A methionine on a short strand, with acidic residues on one side and an arginine on the other, marked the site on the sulfurtransferase-like selenium metabolism protein YedF. The end of a helix lay alongside.

Target sequence: MVAVGSDEMGIGDSVLGKKLIGSFLYALAEQDEMPRMILFYNAGVRLTVEGSASLEDLRALQSAGVEILSCGLCLDFYGLKETLAVGSVTNMYRIVEIMRTHHTVTP

Starting nanobody, numbered sequentially rather than by an antibody scheme: QLQLVESGGGLVQAGGSLRLSCTASGSAYLMGWFRQGPGKEREFVASINFGYGTLYYVDSVKGRFTISRDNAKNTLYLQMNSLKSEDTAVYYCAAITEDGDILRRHWGKGTRVTVSS

The two are predicted to dock like this:
Amino acid sequence: MVAVGSDEMGIGDSVLGKKLIGSFLYALAEQDEMPRMILFYNAGVRLTVEGSASLEDLRALQSAGVEILSCGLCLDFYGLKETLAVGSVTNMYRIVEIMRTHHTVTP
Amino acid sequence: QLQLVESGGGLVQAGGSLRLSCTASGSAYLMGWFRQGPGKEREFVASINFGYGTLYYVDSVKGRFTISRDNAKNTLYLQMNSLKSEDTAVYYCAAITEDGDILRRHWGKGTRVTVSS
């Protein structure tokens, strides 16, 4: 599974990091091998809401059966819960269970 | 290996209807349809999750196309109504199988749909 904890890929220049996470999700949506789940938490939840440049790619993944989950606490913190545009809301209990029981790729 | 066989393509006048079929040689987690128009990239059309029954459609076909399945025949259908010239494409069946934590996409050979005005 893939866990996205930031709207930037890696630690470095913020502008480049935001471009890279977008490219990562685009490339993931083009694969014939896809993760069962993509989990978004912390600043990563900015990618699953209205206005995100990644919505088209995330919707493509969702339509292929990939489960897209966003941390509800994180959405609330940023005031974004009413604007979730793809996938569903999850909680920290489910996040812990998923991350403990699956091989996790963190971009 | 999962095998996918499409049928039902052909020539139809605008406003007409066609039903596409896709028979799978084995079980799939999700099946769906993509299409590739002349000079265009392959695009998603519709899918159905076989476990939860969830349906997805691209906006341009909502209300005109209906995806369905026959579990006994291991067959996916796409009912295409109110066809437009923009719907002209090769239509590909796709199936998603589960392998642990990986979803794997398999493609059919395609069936051609031509909508004449």

All structures were computed, so every effect on binding is a prediction, not a measurement.

L103Q was predicted to destabilize the complex severely. The binder's Leu103 had formed a backbone hydrogen bond with target Met34 while nestling against Met34, Arg36, Gly65 and Val66. With glutamine, the model found no reliable placement, suggesting that a polar amide suited this largely nonpolar spot poorly.

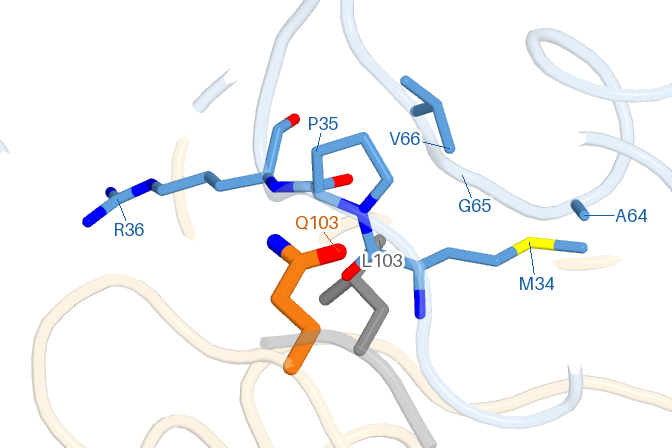
L103Q, with the old side chain gray, the new one orange, and target residues including Met34, Arg36 and Val66 blue. Each close-up shows one of several predicted models, with close polar atoms joined by dashes; the description keeps to bonds found in a majority of the models.

R104Y gave a far poorer predicted binder. Arginine had lain against target Glu33 and formed a salt bridge with it. Tyrosine offered a rigid, uncharged ring instead, probably a poor partner for the carboxylate, and the binding mode became uncertain.

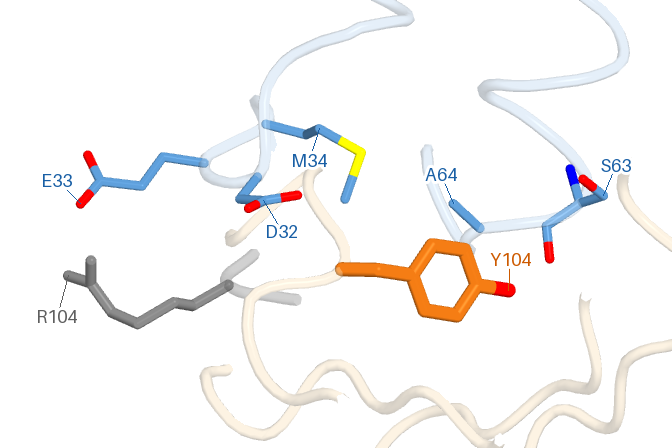
R104Y overlaid on the parent's pose, near target Asp32, Glu33 and Met34.

Predicted affinity fell steeply with I102K+L103N+R104Y. This variant replaced both side chains touching target Glu33 as well as the leucine between them, and it could not be placed reliably. Since R104Y was damaging alone, the effects of the other mutations remained unknown.

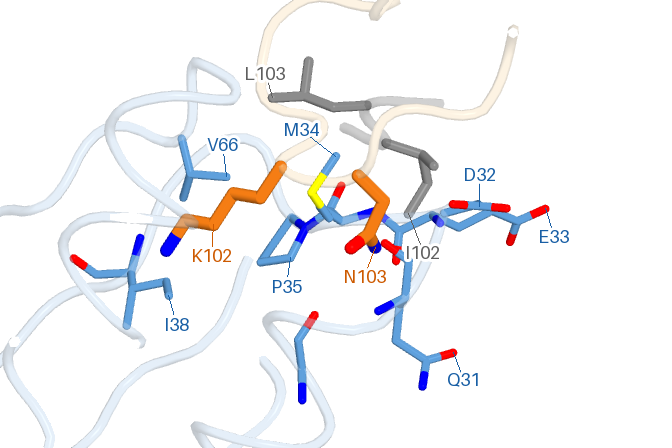
L103N and I102K overlaid on the parent's pose, near target Glu33, Met34 and Val66.

S47T+Y56I+E98D was less likely to bind, by the model. Asp98 kept the salt bridge to target Arg36, but the hold on the helix end loosened. Thr47 lost serine's hydrogen bond to the target Ser63 backbone, and Ile56 only grazed Ser63, where tyrosine had engaged both it and Gln62. The binder's Tyr29 and Leu30 also lost their contacts.

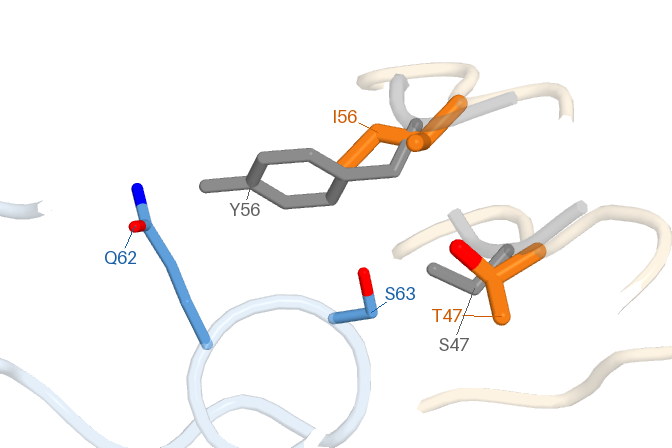
Y56I and S47T beside target Gln62 and Ser63.

L30Y sharply lowered predicted affinity. Leucine had rested on target Ala64, whereas the variant had no dependable binding mode. The larger ring may have crowded the helix end.

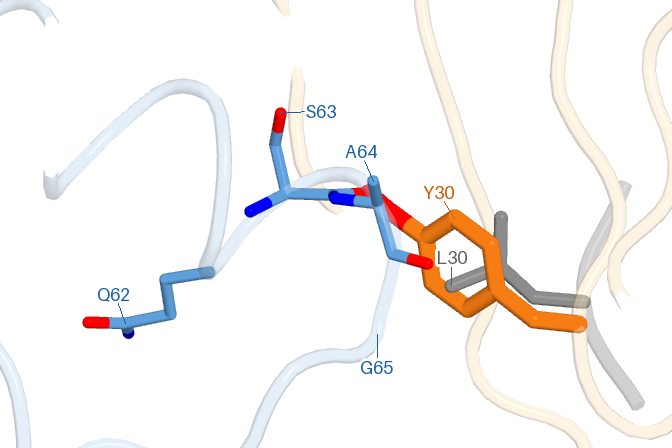
L30Y near target Ser63, Ala64 and Gly65.

Y56F left predicted affinity about the same and was not adopted. Removing the hydroxyl cost the contacts with target Gln62, including a hydrogen bond, but the ring still lay against Ser63. That hydrogen bond therefore seemed dispensable.

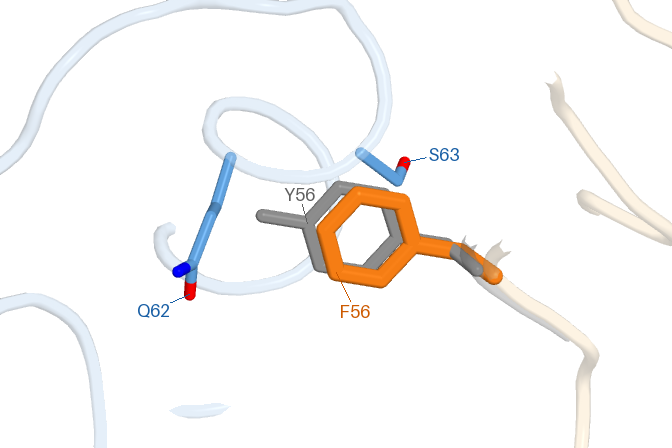
Y56F beside target Gln62 and Ser63.

E98I was predicted to stabilize the complex and entered the parent sequence. A salt bridge to target Arg36 gave way to packing against the same residue, plausibly because arginine offers a hydrocarbon stem as well as a charge. The gain came although binder Tyr29 lost its hydrogen bond to target Gly65, and binder Arg105 its salt bridge to target Asp32.

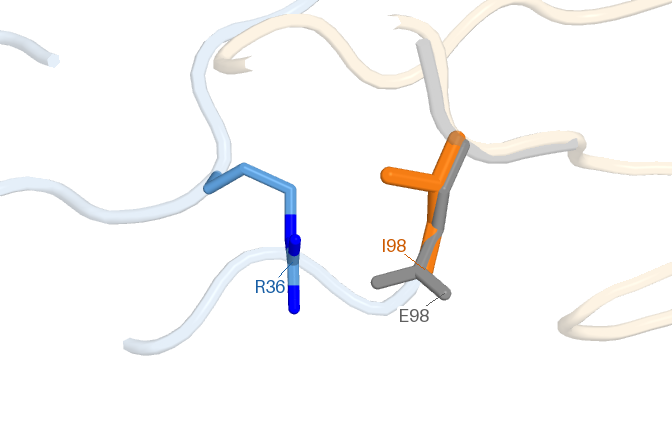
E98I beside target Arg36.

D101E+R104K made little difference to predicted binding, so the parent sequence stood. Position 101 exchanged a backbone hydrogen bond with target Arg36 for packing against His102. Lys104 stayed against target Glu33 without the salt bridge, suggesting that a long, flexible, positive side chain sufficed.

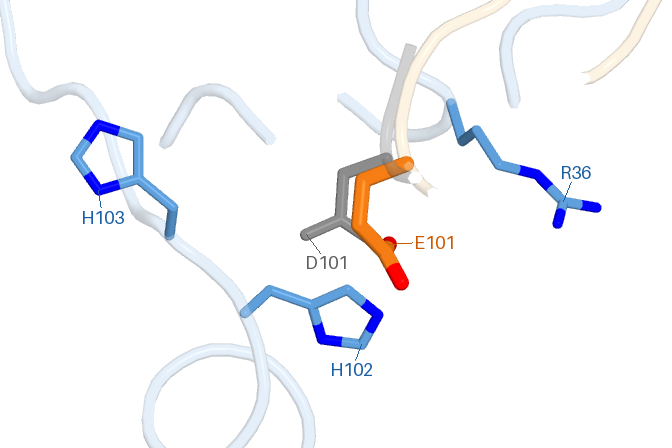
D101E near target Arg36, His102 and His103.

I98R+L103V was a much poorer predicted binder, with no trustworthy placement. Arg98 may have repelled target Arg36, where isoleucine had packed, and valine may have been too short to fill leucine's place between target Met34 and Val66. Neither mutation was tested alone.

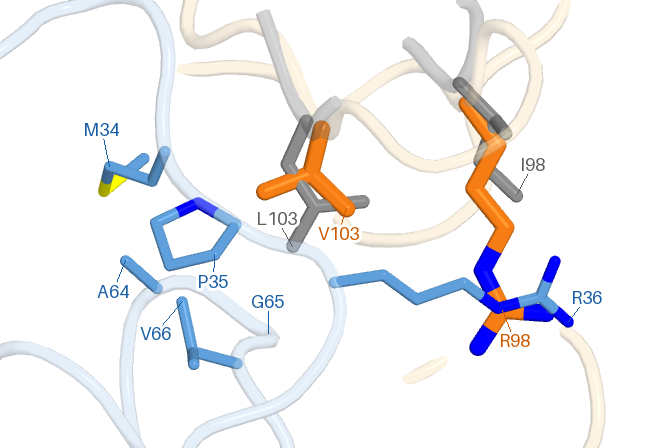
L103V and I98R near target Met34, Arg36 and Val66.

Predicted affinity rose with L30N+D101E, and both mutations were carried forward. Asn30 kept the contact with target Ala64 and added a hydrogen bond to the Ser63 backbone; helix ends often expose carbonyls that an amide can reach. Glu101 retained the backbone bond to target Arg36 while leaning on His102, and binder Tyr29 regained its bond to target Gly65. Either mutation, or both, could have supplied the gain.

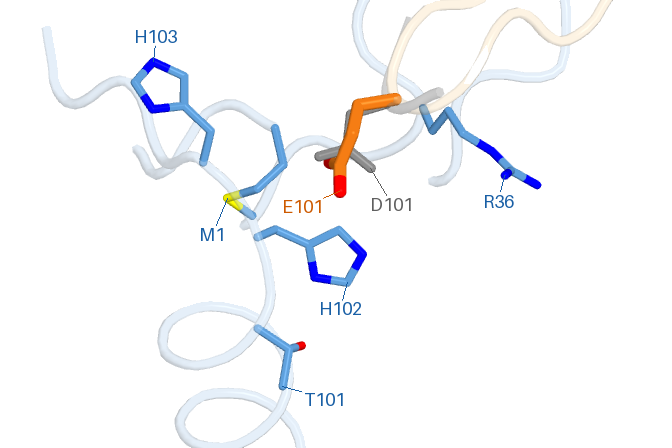
D101E among target Met1, Arg36, His102 and His103.

N49L+Y52S+L55K was a better predicted binder and became the parent sequence. Leu49 settled against target Gly65, which asparagine had only brushed, while positions 52 and 55 had no lasting target contact before or after. Binder Tyr29 let go of Gly65, and Asn30 moved its hydrogen bond to the target Ala64 backbone. Covering the glycine with a nonpolar group may have helped, but that effect was not isolated.

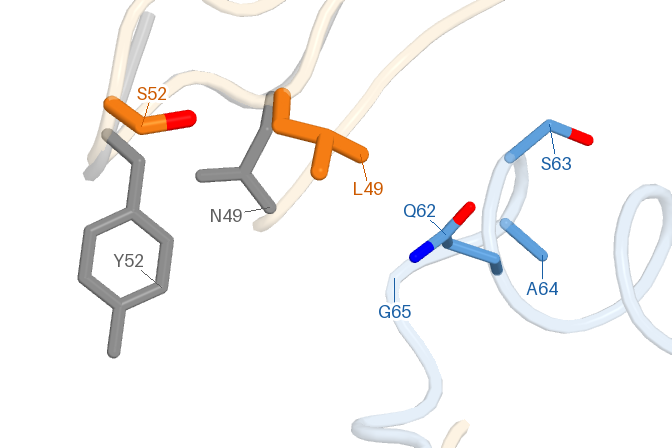
N49L and Y52S with target Gln62 through Gly65.

I102V was about neutral for predicted affinity and was not kept. The shorter valine gave up the packing against target Glu33 and only skimmed Met34 and Arg36, so isoleucine's contact apparently contributed little.

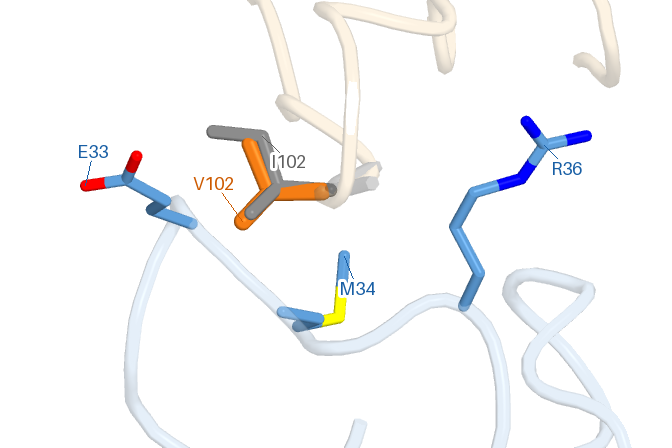
I102V near target Glu33, Met34 and Arg36.

F50V+R104K was about as likely to bind as the parent sequence, by the model, and was set aside. Neither residue at position 50 touched the target consistently, and Lys104 again met target Glu33 without a salt bridge. Binder Tyr29 replaced Leu49 against target Gly65, and Asn30's bond returned to target Ser63, suggesting that the helix end could be held in comparable ways.

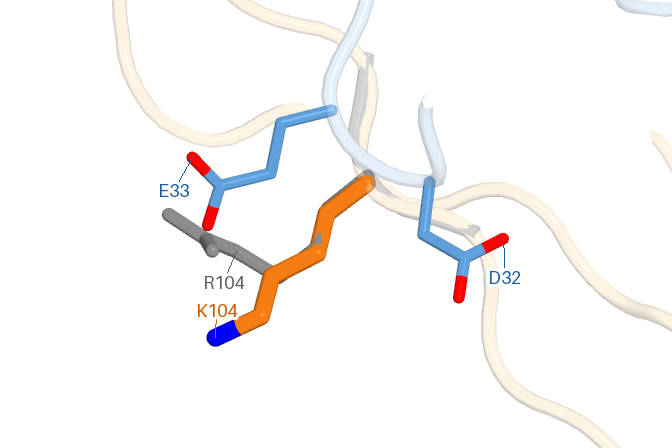
R104K beside target Asp32 and Glu33.

N30I was predicted to destabilize the complex greatly. Isoleucine touched target Ala64 but lost the hydrogen bond to its backbone. Binder Ser47, Leu49 and Tyr56 also lost contacts with target Ser63, Gly65 and Gln62, respectively. Because leucine had been accommodated here, isoleucine's branching next to the backbone was a likelier cause than its nonpolar character.

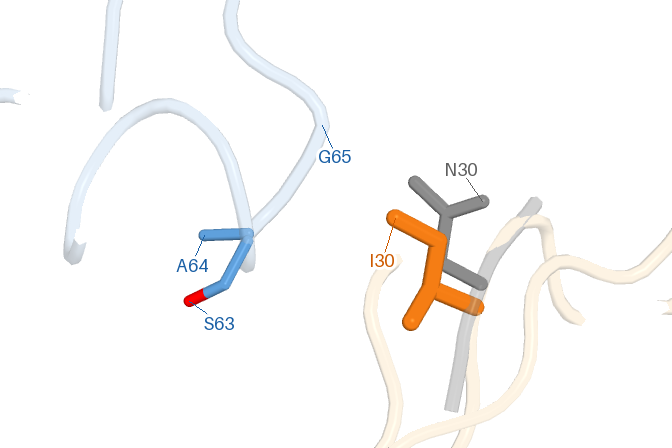
N30I near target Ser63, Ala64 and Gly65.

With L49F+F50V+I98P, predicted affinity fell a long way. Phe49 still covered target Gly65 and Val50 made no steady contact, but Pro98 scarcely reached target Arg36. Contacts at the helix end were reshuffled, with binder Tyr56 leaving target Gln62. Proline may have both removed useful packing and distorted the binding loop, though its share was not isolated.

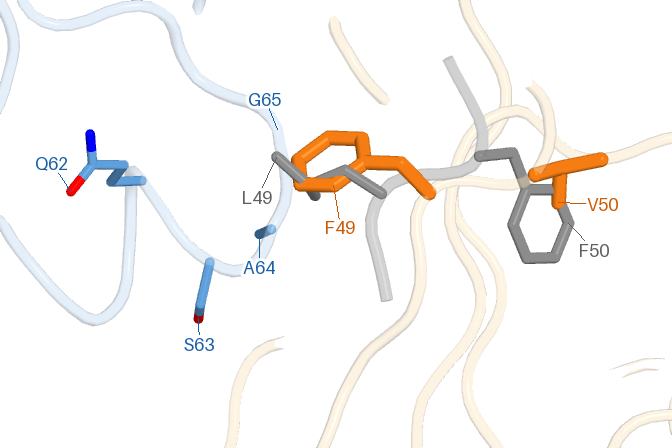
L49F and F50V with target Gln62 through Gly65.

N30L+S52T+R104K left the predicted stability of the complex essentially unchanged and was not retained. Leu30 traded the hydrogen bond to target Ala64 for packing, Thr52 had no lasting contact, and Lys104 remained against target Glu33 without the salt bridge. Binder Leu49 and Ile96 lost their contacts, but Tyr29 re-engaged target Gly65, perhaps compensating.

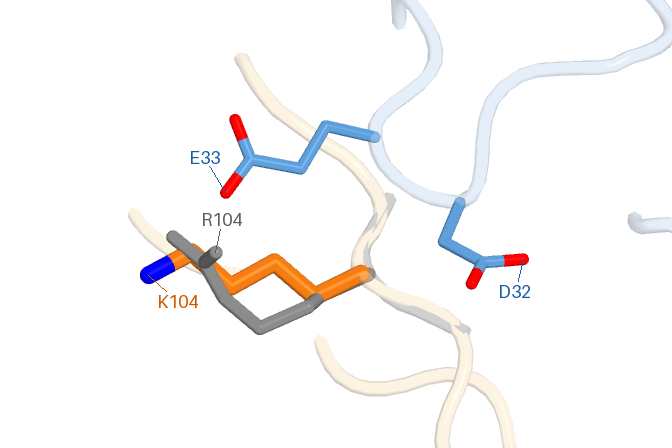
R104K with target Asp32 and Glu33.

E101D gave a comparable predicted binder, leaving the parent sequence in place. Aspartate lost the packing against target His102 but kept the backbone bond to Arg36. Glutamate's extra reach thus seemed to add little in this background.

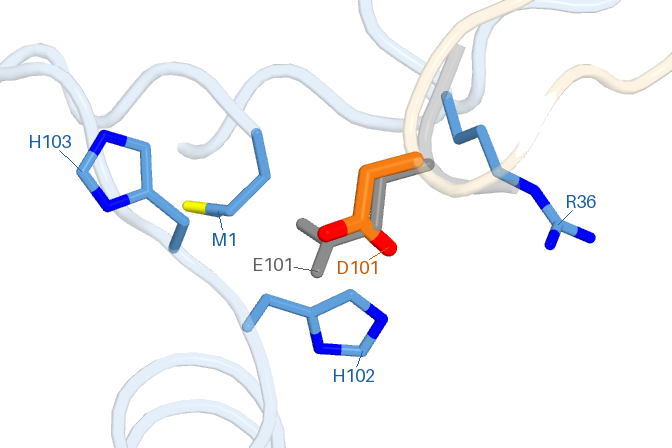
E101D near target Arg36, His102 and His103.

The best design overall carried L30N+N49L+Y52S+L55K+E98I+D101E. It had a confidently modelled interface and was a far better predicted binder than the starting nanobody.

Final sequence: QLQLVESGGGLVQAGGSLRLSCTASGSAYNMGWFRQGPGKEREFVASILFGSGTKYYVDSVKGRFTISRDNAKNTLYLQMNSLKSEDTAVYYCAAITIDGEILRRHWGKGTRVTVSS

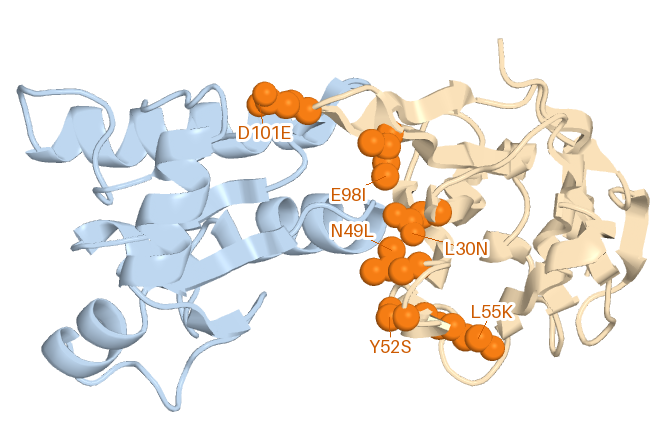
The final complex, with the target pale blue, the binder pale orange, and side chains that differ from the start as orange spheres.

Taken together, the predictions favored a binder that paired its backbone with the target strand and its flanks, through binder positions 101, 103 and 105 opposite target Arg36, Met34 and Asp32. They favored leucine at 103, nonpolar isoleucine at 98 against target Arg36, and arginine or lysine at 104 beside target Glu33. Either acidic residue served at 101, and isoleucine or valine at 102. Binder Arg105 and Trp107 held target Asp32, although neither was varied.

At the target's helix end, the predictions favored asparagine or leucine at binder position 30 and an aromatic ring at 56, with serine at 47 and leucine at 49 supported only by combined mutations. They disfavored glutamine at 103, tyrosine at 104, and tyrosine or isoleucine at 30, as well as the combinations that shortened the side chain at 103 or put arginine or proline at 98.